# Tuning a minibinder against a Xanthobacteraceae response regulator

The target was a response regulatory domain-containing protein from Xanthobacteraceae, possibly one domain of a larger protein. Its site was a hydrophobic helix face bordered by glutamates and loops.

Target sequence: MGNGTAVGAAQAGSTEGGYVITMGDQPTLSGRRVFIVEDETLVAMMIEGMLEELGATVVGNESRSDDALNFVASRHGEIDVAMLDLNLGTGHSYAIAEAIAGHGIPIVFSTGYTDGAIDAAWRSWPVLNKPFQLADLHGALARALDARAA

Starting minibinder, 91 residues: SRRALFKLFAKRSRRKAKLKLEAMEEFIEKNPGILDNPAFVENFERFKELFVKINEEDISEEDFVATFDEMNDIVPNVVELILEFKRRKRQ

Co-folded model of the target and the binder:
Amino acid sequence: MGNGTAVGAAQAGSTEGGYVITMGDQPTLSGRRVFIVEDETLVAMMIEGMLEELGATVVGNESRSDDALNFVASRHGEIDVAMLDLNLGTGHSYAIAEAIAGHGIPIVFSTGYTDGAIDAAWRSWPVLNKPFQLADLHGALARALDARAA
Amino acid sequence: SRRALFKLFAKRSRRKAKLKLEAMEEFIEKNPGILDNPAFVENFERFKELFVKINEEDISEEDFVATFDEMNDIVPNVVELILEFKRRKRQ
Repeated sequence: MGNGTAVGAAQAGSTEGGYVITMGDQPTLSGRRVFIVEDETLVAMMIEGMLEELGATVVGNESRSDDALNFVASRHGEIDVAMLDLNLGTGHSYAIAEAIAGHGIPIVFSTGYTDGAIDAAWRSWPVLNKPFQLADLHGALARALDARAA
Repeated sequence: SRRALFKLFAKRSRRKAKLKLEAMEEFIEKNPGILDNPAFVENFERFKELFVKINEEDISEEDFVATFDEMNDIVPNVVELILEFKRRKRQ
């Protein structure tokens, strides 16, 4: 009786949809759980589609600050990385960023052209300028997940 | 079966297409000035035309896939136009 025992067997998820072998350029995002905060519905849907192509799971997709804060407060344990719009129509999303980071969850910020410079406190996290490509999204998420380990 | 898998794919695809159409309509409702952009109107009207087509009862599997693929190609164009519209309003 020397070893710690994993009492729950990991259930194999779906095969094709939940597992993506990397194309040799980035660690796979298969099985990574992503929380999205984006106030433009169609943009959020495009991002969801990109994440599905990368094998990630979208665990939440919120458009309003109060909804995002509530999601983080109750479901932070389900989030591996967050993708957070810098501006949510009514102002900067730094309160949401603080809540997310307070749980040790890495962040990728997304920004529009005129959102201005990100505050110094947040410059260590990747930033994607909208519109972005699938490869840019993949690289930013991989870097955010790597920085958590560092 | 192959036919059963296609029916599931088609149901999911129609749902996704419907949600994208509703998102475009939501943006228009909140930002009616976007309708002054002919490129936006062209993409939106084409998306609606394709939406009718993928919901036809007797659409072939080949036509369904081609139609859905074209709808998905339109979405990035619309997103770019929406983002450009928002940028101009901030200037």

Binder helices 1 and 4 initially covered target Leu42, Val43, Met45 and Met46, with flanking salt bridges to target Glu40 and Glu52. All structures and outcomes were computed rather than measured, with each mutant judged by how its predicted interface scored. Each was built on the best design so far, the incumbent.

## 1. Positions 16, 19 and 76

Changing binder lysine 16 to isoleucine, leucine 19 to glycine and proline 76 to tyrosine raised predicted affinity, giving a new incumbent. Pro76 had only grazed target Met46, whereas Tyr76 lay against target Pro131, Phe132 and Gln133, hydrogen bonding to the last. That reach plausibly helped, though it was not tested alone. Binder Arg12 took over Lys16's salt bridge to target Glu52.

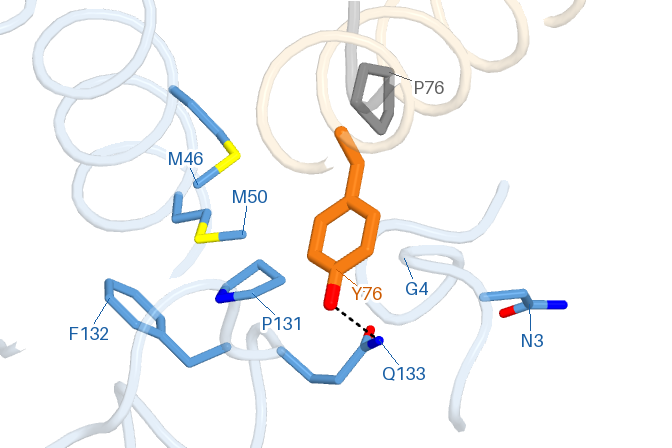
Proline 76 (gray) to tyrosine (orange), with target residues including Pro131, Phe132 and Gln133 in blue. Here and below, any dashes link polar atoms that lie close in one sampled model; the text counts only contacts that most of the models share.

## 2. Positions 16, 24, 79 and 80

Isoleucine 16 to valine, methionine 24 to tyrosine, valine 79 to isoleucine and glutamate 80 to phenylalanine were computed to be strongly unfavorable. Binder positions 20, 78 and 79 all lost their packing against target Leu42, suggesting that added bulk displaced the helices.

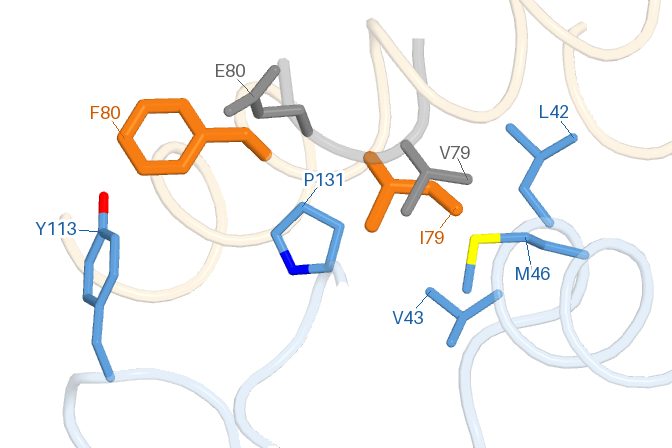
Valine 79 to isoleucine and glutamate 80 to phenylalanine, with target Leu42, Met46 and Pro131.

## 3. Positions 20, 27 and 65

With lysine 20 to tryptophan, phenylalanine 27 to tyrosine and valine 65 to aspartate, predicted affinity was lower. The substituted positions kept their partners or still had none, but the binder shifted. Its Tyr76 met target Met50 while losing target Pro131 and the hydrogen bond to Gln133.

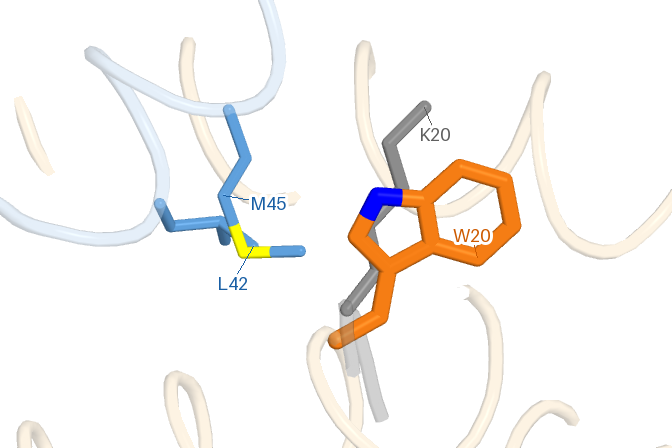
Lysine 20 to tryptophan, with target Leu42 and Met45.

## 4. Positions 16, 75, 76 and 87

The mutant combining isoleucine 16 to valine, valine 75 to tryptophan, tyrosine 76 to alanine and arginine 87 to tyrosine was far inferior by the score. Ala76 no longer reached the target's Pro131 loop, and binder Arg12 lost its salt bridge. Tyr87 left target Tyr113 and hydrogen bonded to target Lys130, apparently too little compensation.

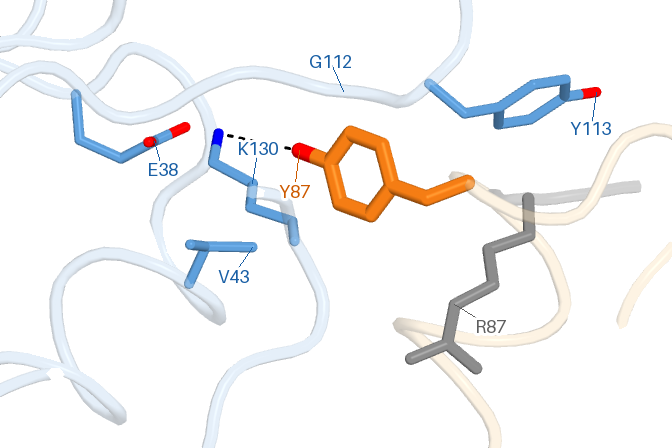
Arginine 87 to tyrosine near target Tyr113 and Lys130, with the old binder overlaid on the new pose.

## 5. Positions 16, 78 and 82

Isoleucine 16 to valine, valine 78 to isoleucine and isoleucine 82 to glutamine were predicted to be neutral and were not kept. Ile78 still covered target Leu42, while binder positions 27 and 82 released target Glu40. Val16 alone therefore seemed unlikely to explain the earlier large losses.

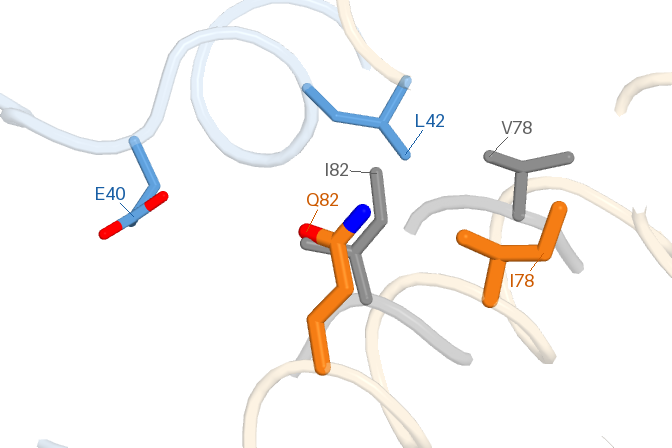
Valine 78 to isoleucine and isoleucine 82 to glutamine, with target Glu40 and Leu42.

## 6. Positions 19, 20, 25 and 90

After glycine 19 to leucine, lysine 20 to arginine, glutamate 25 to lysine and arginine 90 to alanine, predicted affinity was much lower. Arg20 only skimmed target Leu42 and Met45, and binder Val75 and Val78 came off Leu42, suggesting a loosened hydrophobic center. Ala90 could not keep arginine's hydrogen bond to target Thr114.

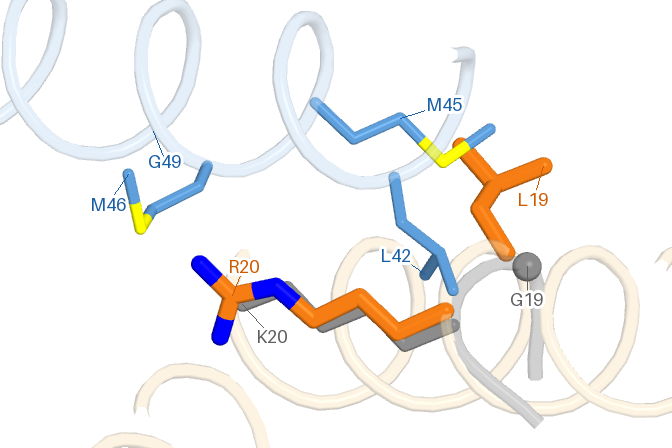
Lysine 20 to arginine and glycine 19 to leucine, with target Leu42 and Met45.

## 7. Positions 27, 76 and 82

Phenylalanine 27 to lysine, tyrosine 76 to leucine and isoleucine 82 to tyrosine were predicted to be severely deleterious. The old side chains had contacted target Glu40 and the Pro131 loop. The mutant could not be placed reliably, so no new contacts could explain the result.

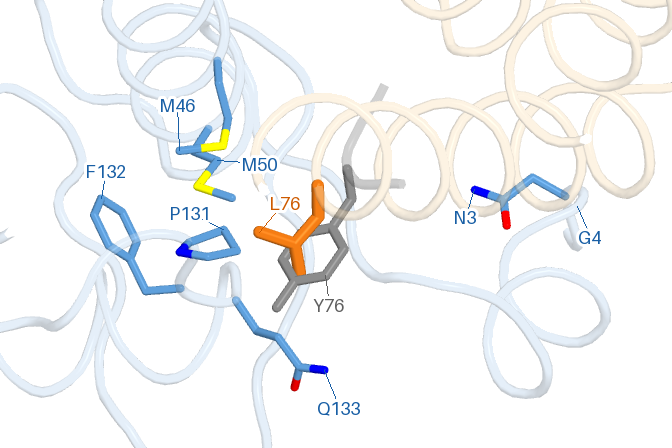
Tyrosine 76 to leucine, with target Pro131, Phe132 and Gln133.

## 8. Positions 20, 65 and 80

Lysine 20 to leucine, valine 65 to isoleucine and glutamate 80 to lysine were computed to be favorable, and this mutant became the incumbent. Leu20 kept target Met45, Lys80 kept target Pro131, and Ile65 had no stable partner.

The benefit may have come from repositioning: binder Arg15 paired with target Glu52, and Ile16 settled against target Gly49, where the absent side chain leaves room. Binder Arg12's salt bridge and Tyr76's hydrogen bond disappeared, so neither seemed essential.

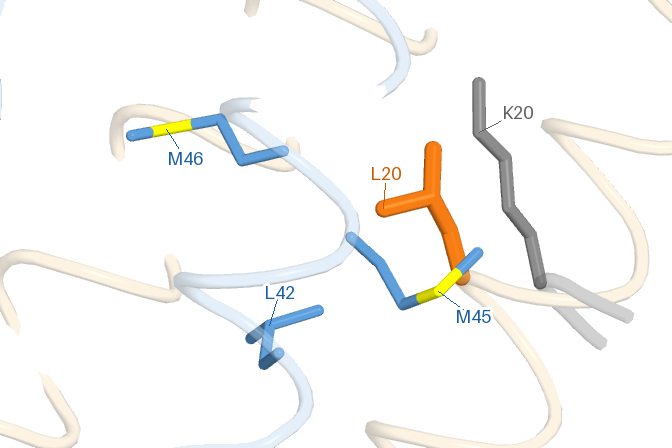
Lysine 20 to leucine, with target Leu42, Met45 and Met46.

## 9. Positions 9, 75 and 83

Phenylalanine 9 to tyrosine, valine 75 to glutamate and leucine 83 to alanine lowered predicted affinity sharply. Glu75 hydrogen bonded to the backbone of target Met46, but placing a charge on that hydrophobic patch was probably costly. Ala83 kept little of leucine's contact with target Lys130, and Tyr9 left target Gly8.

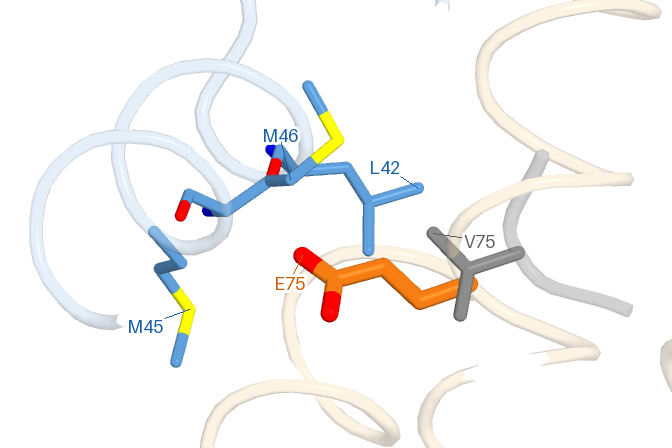
Valine 75 to glutamate, with target Leu42, Met45 and Met46.

## 10. Positions 19, 20, 76 and 87

Reverting glycine 19 to leucine, leucine 20 to lysine and tyrosine 76 to proline, along with changing arginine 87 to alanine, gave a mutant inferior by the score. Leu19 and Lys20 rested against target Met45, but Pro76 exchanged the target's Pro131 loop for Met46, again suggesting that the loop mattered.

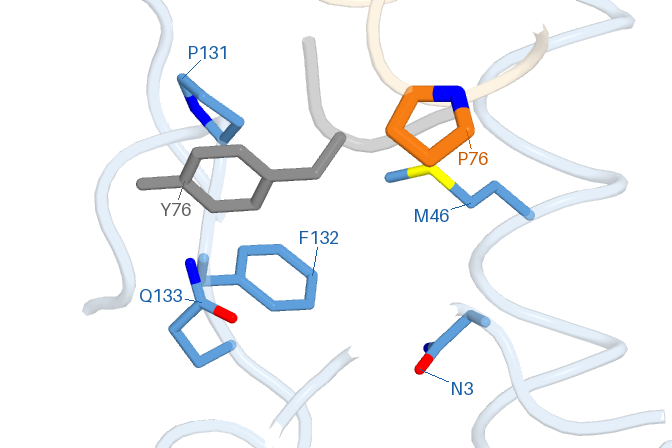
Tyrosine 76 to proline, with target Met46, Pro131 and Phe132.

## 11. Positions 5, 26 and 80

Leucine 5 to tyrosine, glutamate 26 to aspartate and lysine 80 to arginine left predicted affinity about unchanged, and the incumbent stayed. Arg80 preserved the contact with target Pro131. Tyr5 gained a faint touch on target Gln11, while Asp26 lost one on target Thr41.

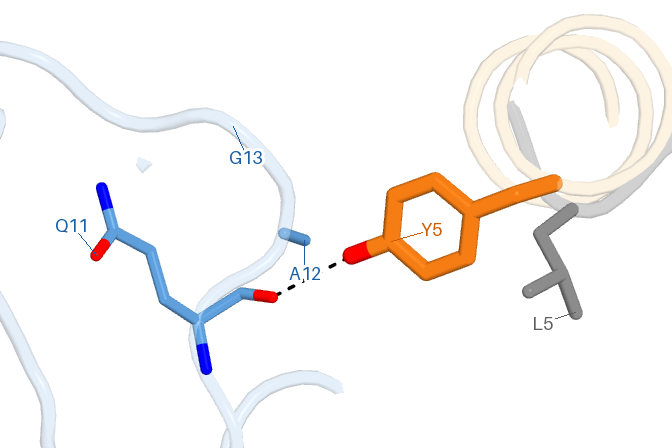
Leucine 5 to tyrosine, with target Gln11, Ala12 and Gly13.

## 12. Positions 5, 12 and 90

Leucine 5 to valine, arginine 12 to tyrosine and arginine 90 to valine were computed to be unfavorable. Tyr12 hydrogen bonded to target Glu52, but binder Arg15's salt bridge there vanished, perhaps leaving that acid without a positive partner. Val90 also gave up the hydrogen bond to target Thr114.

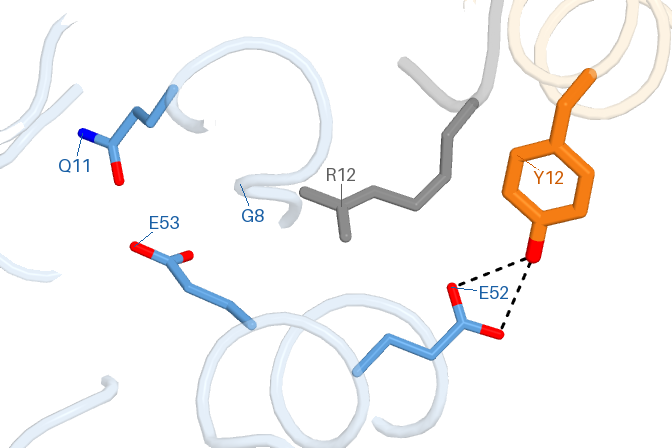
Arginine 12 to tyrosine, with target Glu52 and Glu53.

## 13. Positions 5, 15 and 76

With leucine 5 to isoleucine, arginine 15 to phenylalanine and tyrosine 76 to histidine, the design was far inferior by the score. Phe15 could not pair with target Glu52, and the smaller His76 ring sat on target Met46 instead of the Pro131 loop. Either loss could have contributed.

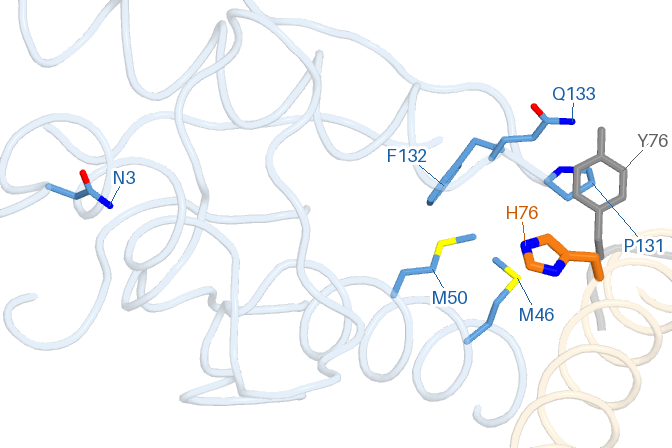
Tyrosine 76 to histidine, with target Met46, Pro131 and Phe132.

## 14. Positions 2, 26, 68 and 87

Arginine 2 to proline, glutamate 26 to aspartate, phenylalanine 68 to tyrosine and arginine 87 to alanine were predicted to be neutral and were not adopted. The first three positions had made only glancing contacts. Binder Arg87's packing against target Tyr113 and Thr114 appeared dispensable, which pointed to the reversions as the likelier problem in mutant 10.

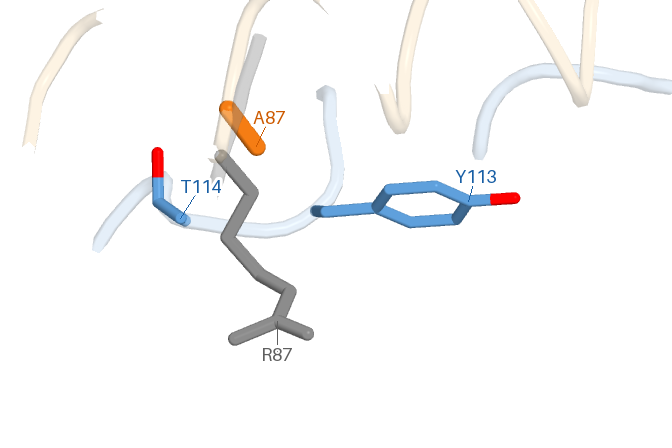
Arginine 87 to alanine, with target Tyr113 and Thr114.

## 15. Positions 72, 82 and 83

Changing asparagine 72 to glutamine, isoleucine 82 to alanine and leucine 83 to asparagine lowered predicted affinity. Gln72 met target Gly49 but lost the hydrogen bond to target Glu53, and Ala82 left the interface. Asn83 only brushed target Lys130, whose long aliphatic stem probably suited leucine better.

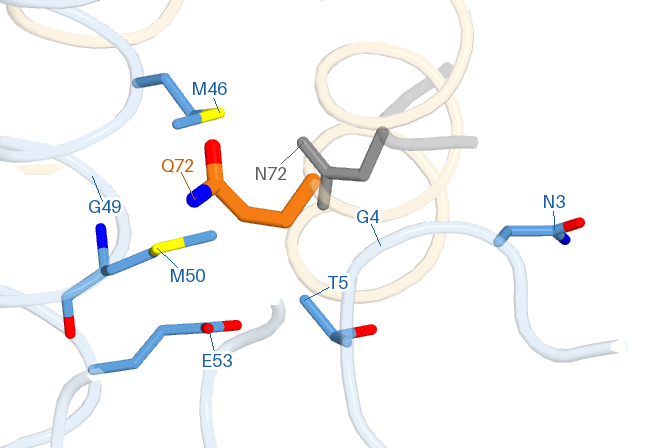
Asparagine 72 to glutamine, with target Gly49 and Glu53.

## 16. Positions 5, 15, 20 and 79

Leucine 5 to tryptophan, arginine 15 to lysine, leucine 20 to methionine and valine 79 to leucine were predicted to be strongly deleterious. Despite keeping its charge, Lys15 lost the salt bridge to target Glu52. Met20 held target Met45 only loosely, and Leu79 traded target Pro131 for Met46. As in mutant 2, enlarging position 79 may have disturbed the fit.

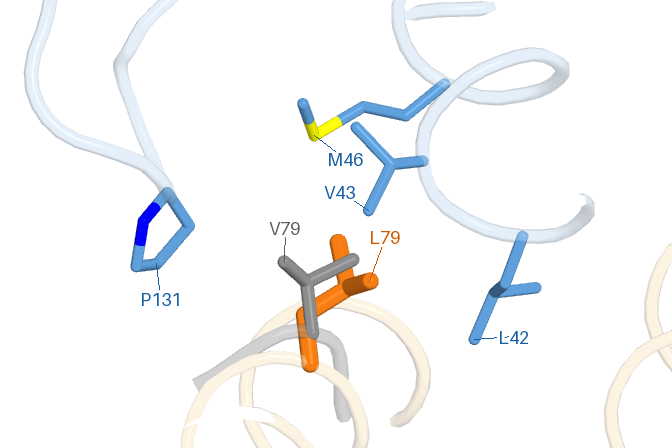
Valine 79 to leucine, with target Leu42, Val43, Met46 and Pro131.

## 17. Positions 20, 47, 69 and 82

Leucine 20 to alanine, phenylalanine 47 to tyrosine, aspartate 69 to arginine and isoleucine 82 to glutamate were predicted to be beneficial and were carried forward. Asp69 had merely grazed the target's N-terminus. Arg69 formed a salt bridge with target Glu53, lay against target Ile21 and hydrogen bonded to its backbone, making the charge reversal a plausible but unisolated cause.

Binder Phe6 gained target Tyr19, and Arg12 replaced Arg15 in pairing with target Glu52. Ala20 still reached target Met45, Glu82 made little contact, and Tyr47 made none consistently.

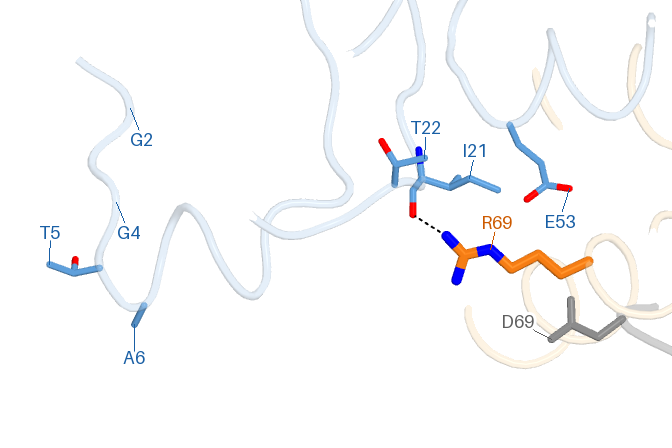
Aspartate 69 to arginine, with target Ile21, Thr22 and Glu53.

## What the predictions favor

Mutant 17, which built on mutants 1 and 8, was the overall best, with a confidently modelled interface and far higher predicted affinity than the start.

Final sequence: SRRALFKLFAKRSRRIAKGALEAMEEFIEKNPGILDNPAFVENFERYKELFVKINEEDISEEDFIATFREMNDIVYNVVKLELEFKRRKRQ

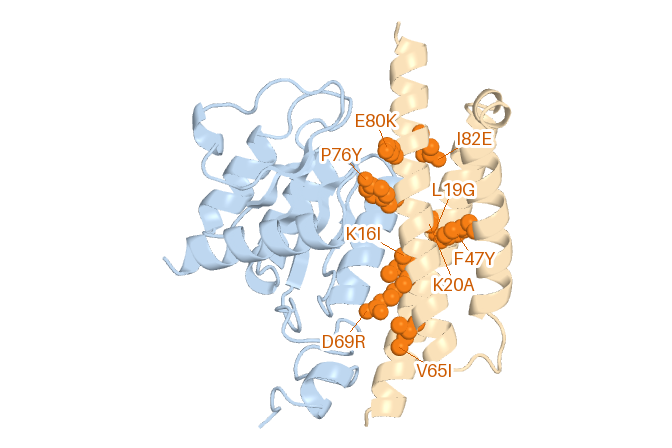
The final complex, with the target pale blue, the binder pale orange and side chains changed from the start as orange spheres.

Because substitutions came in groups, individual preferences remain inferences. The predictions favored compact hydrophobic side chains over the target's Leu42 to Met46 patch, supplied by binder Ala20, Ala23, Val75, Val78 and Val79, with Ile16 against target Gly49. Along the target's Lys130 to Gln133 loop, they favored tyrosine at binder position 76 and leucine at 83.

The acidic rim suited positive partners: binder Arg12, Arg15, Arg69 and Lys86 ended up paired with target Glu52, Glu48, Glu53 and Glu40, respectively, and binder Asn72 also hydrogen bonded to Glu53. Hydrophobic binder residues Leu5, Phe6, Phe9 and Ile65 extended the interface over the target's Tyr19 and Ile21 region.

The predictions argued against replacing binder Tyr76, enlarging Val79, putting charge or bulk at 75, shrinking Leu83 or making it polar, and removing the arginines at 12 and 15.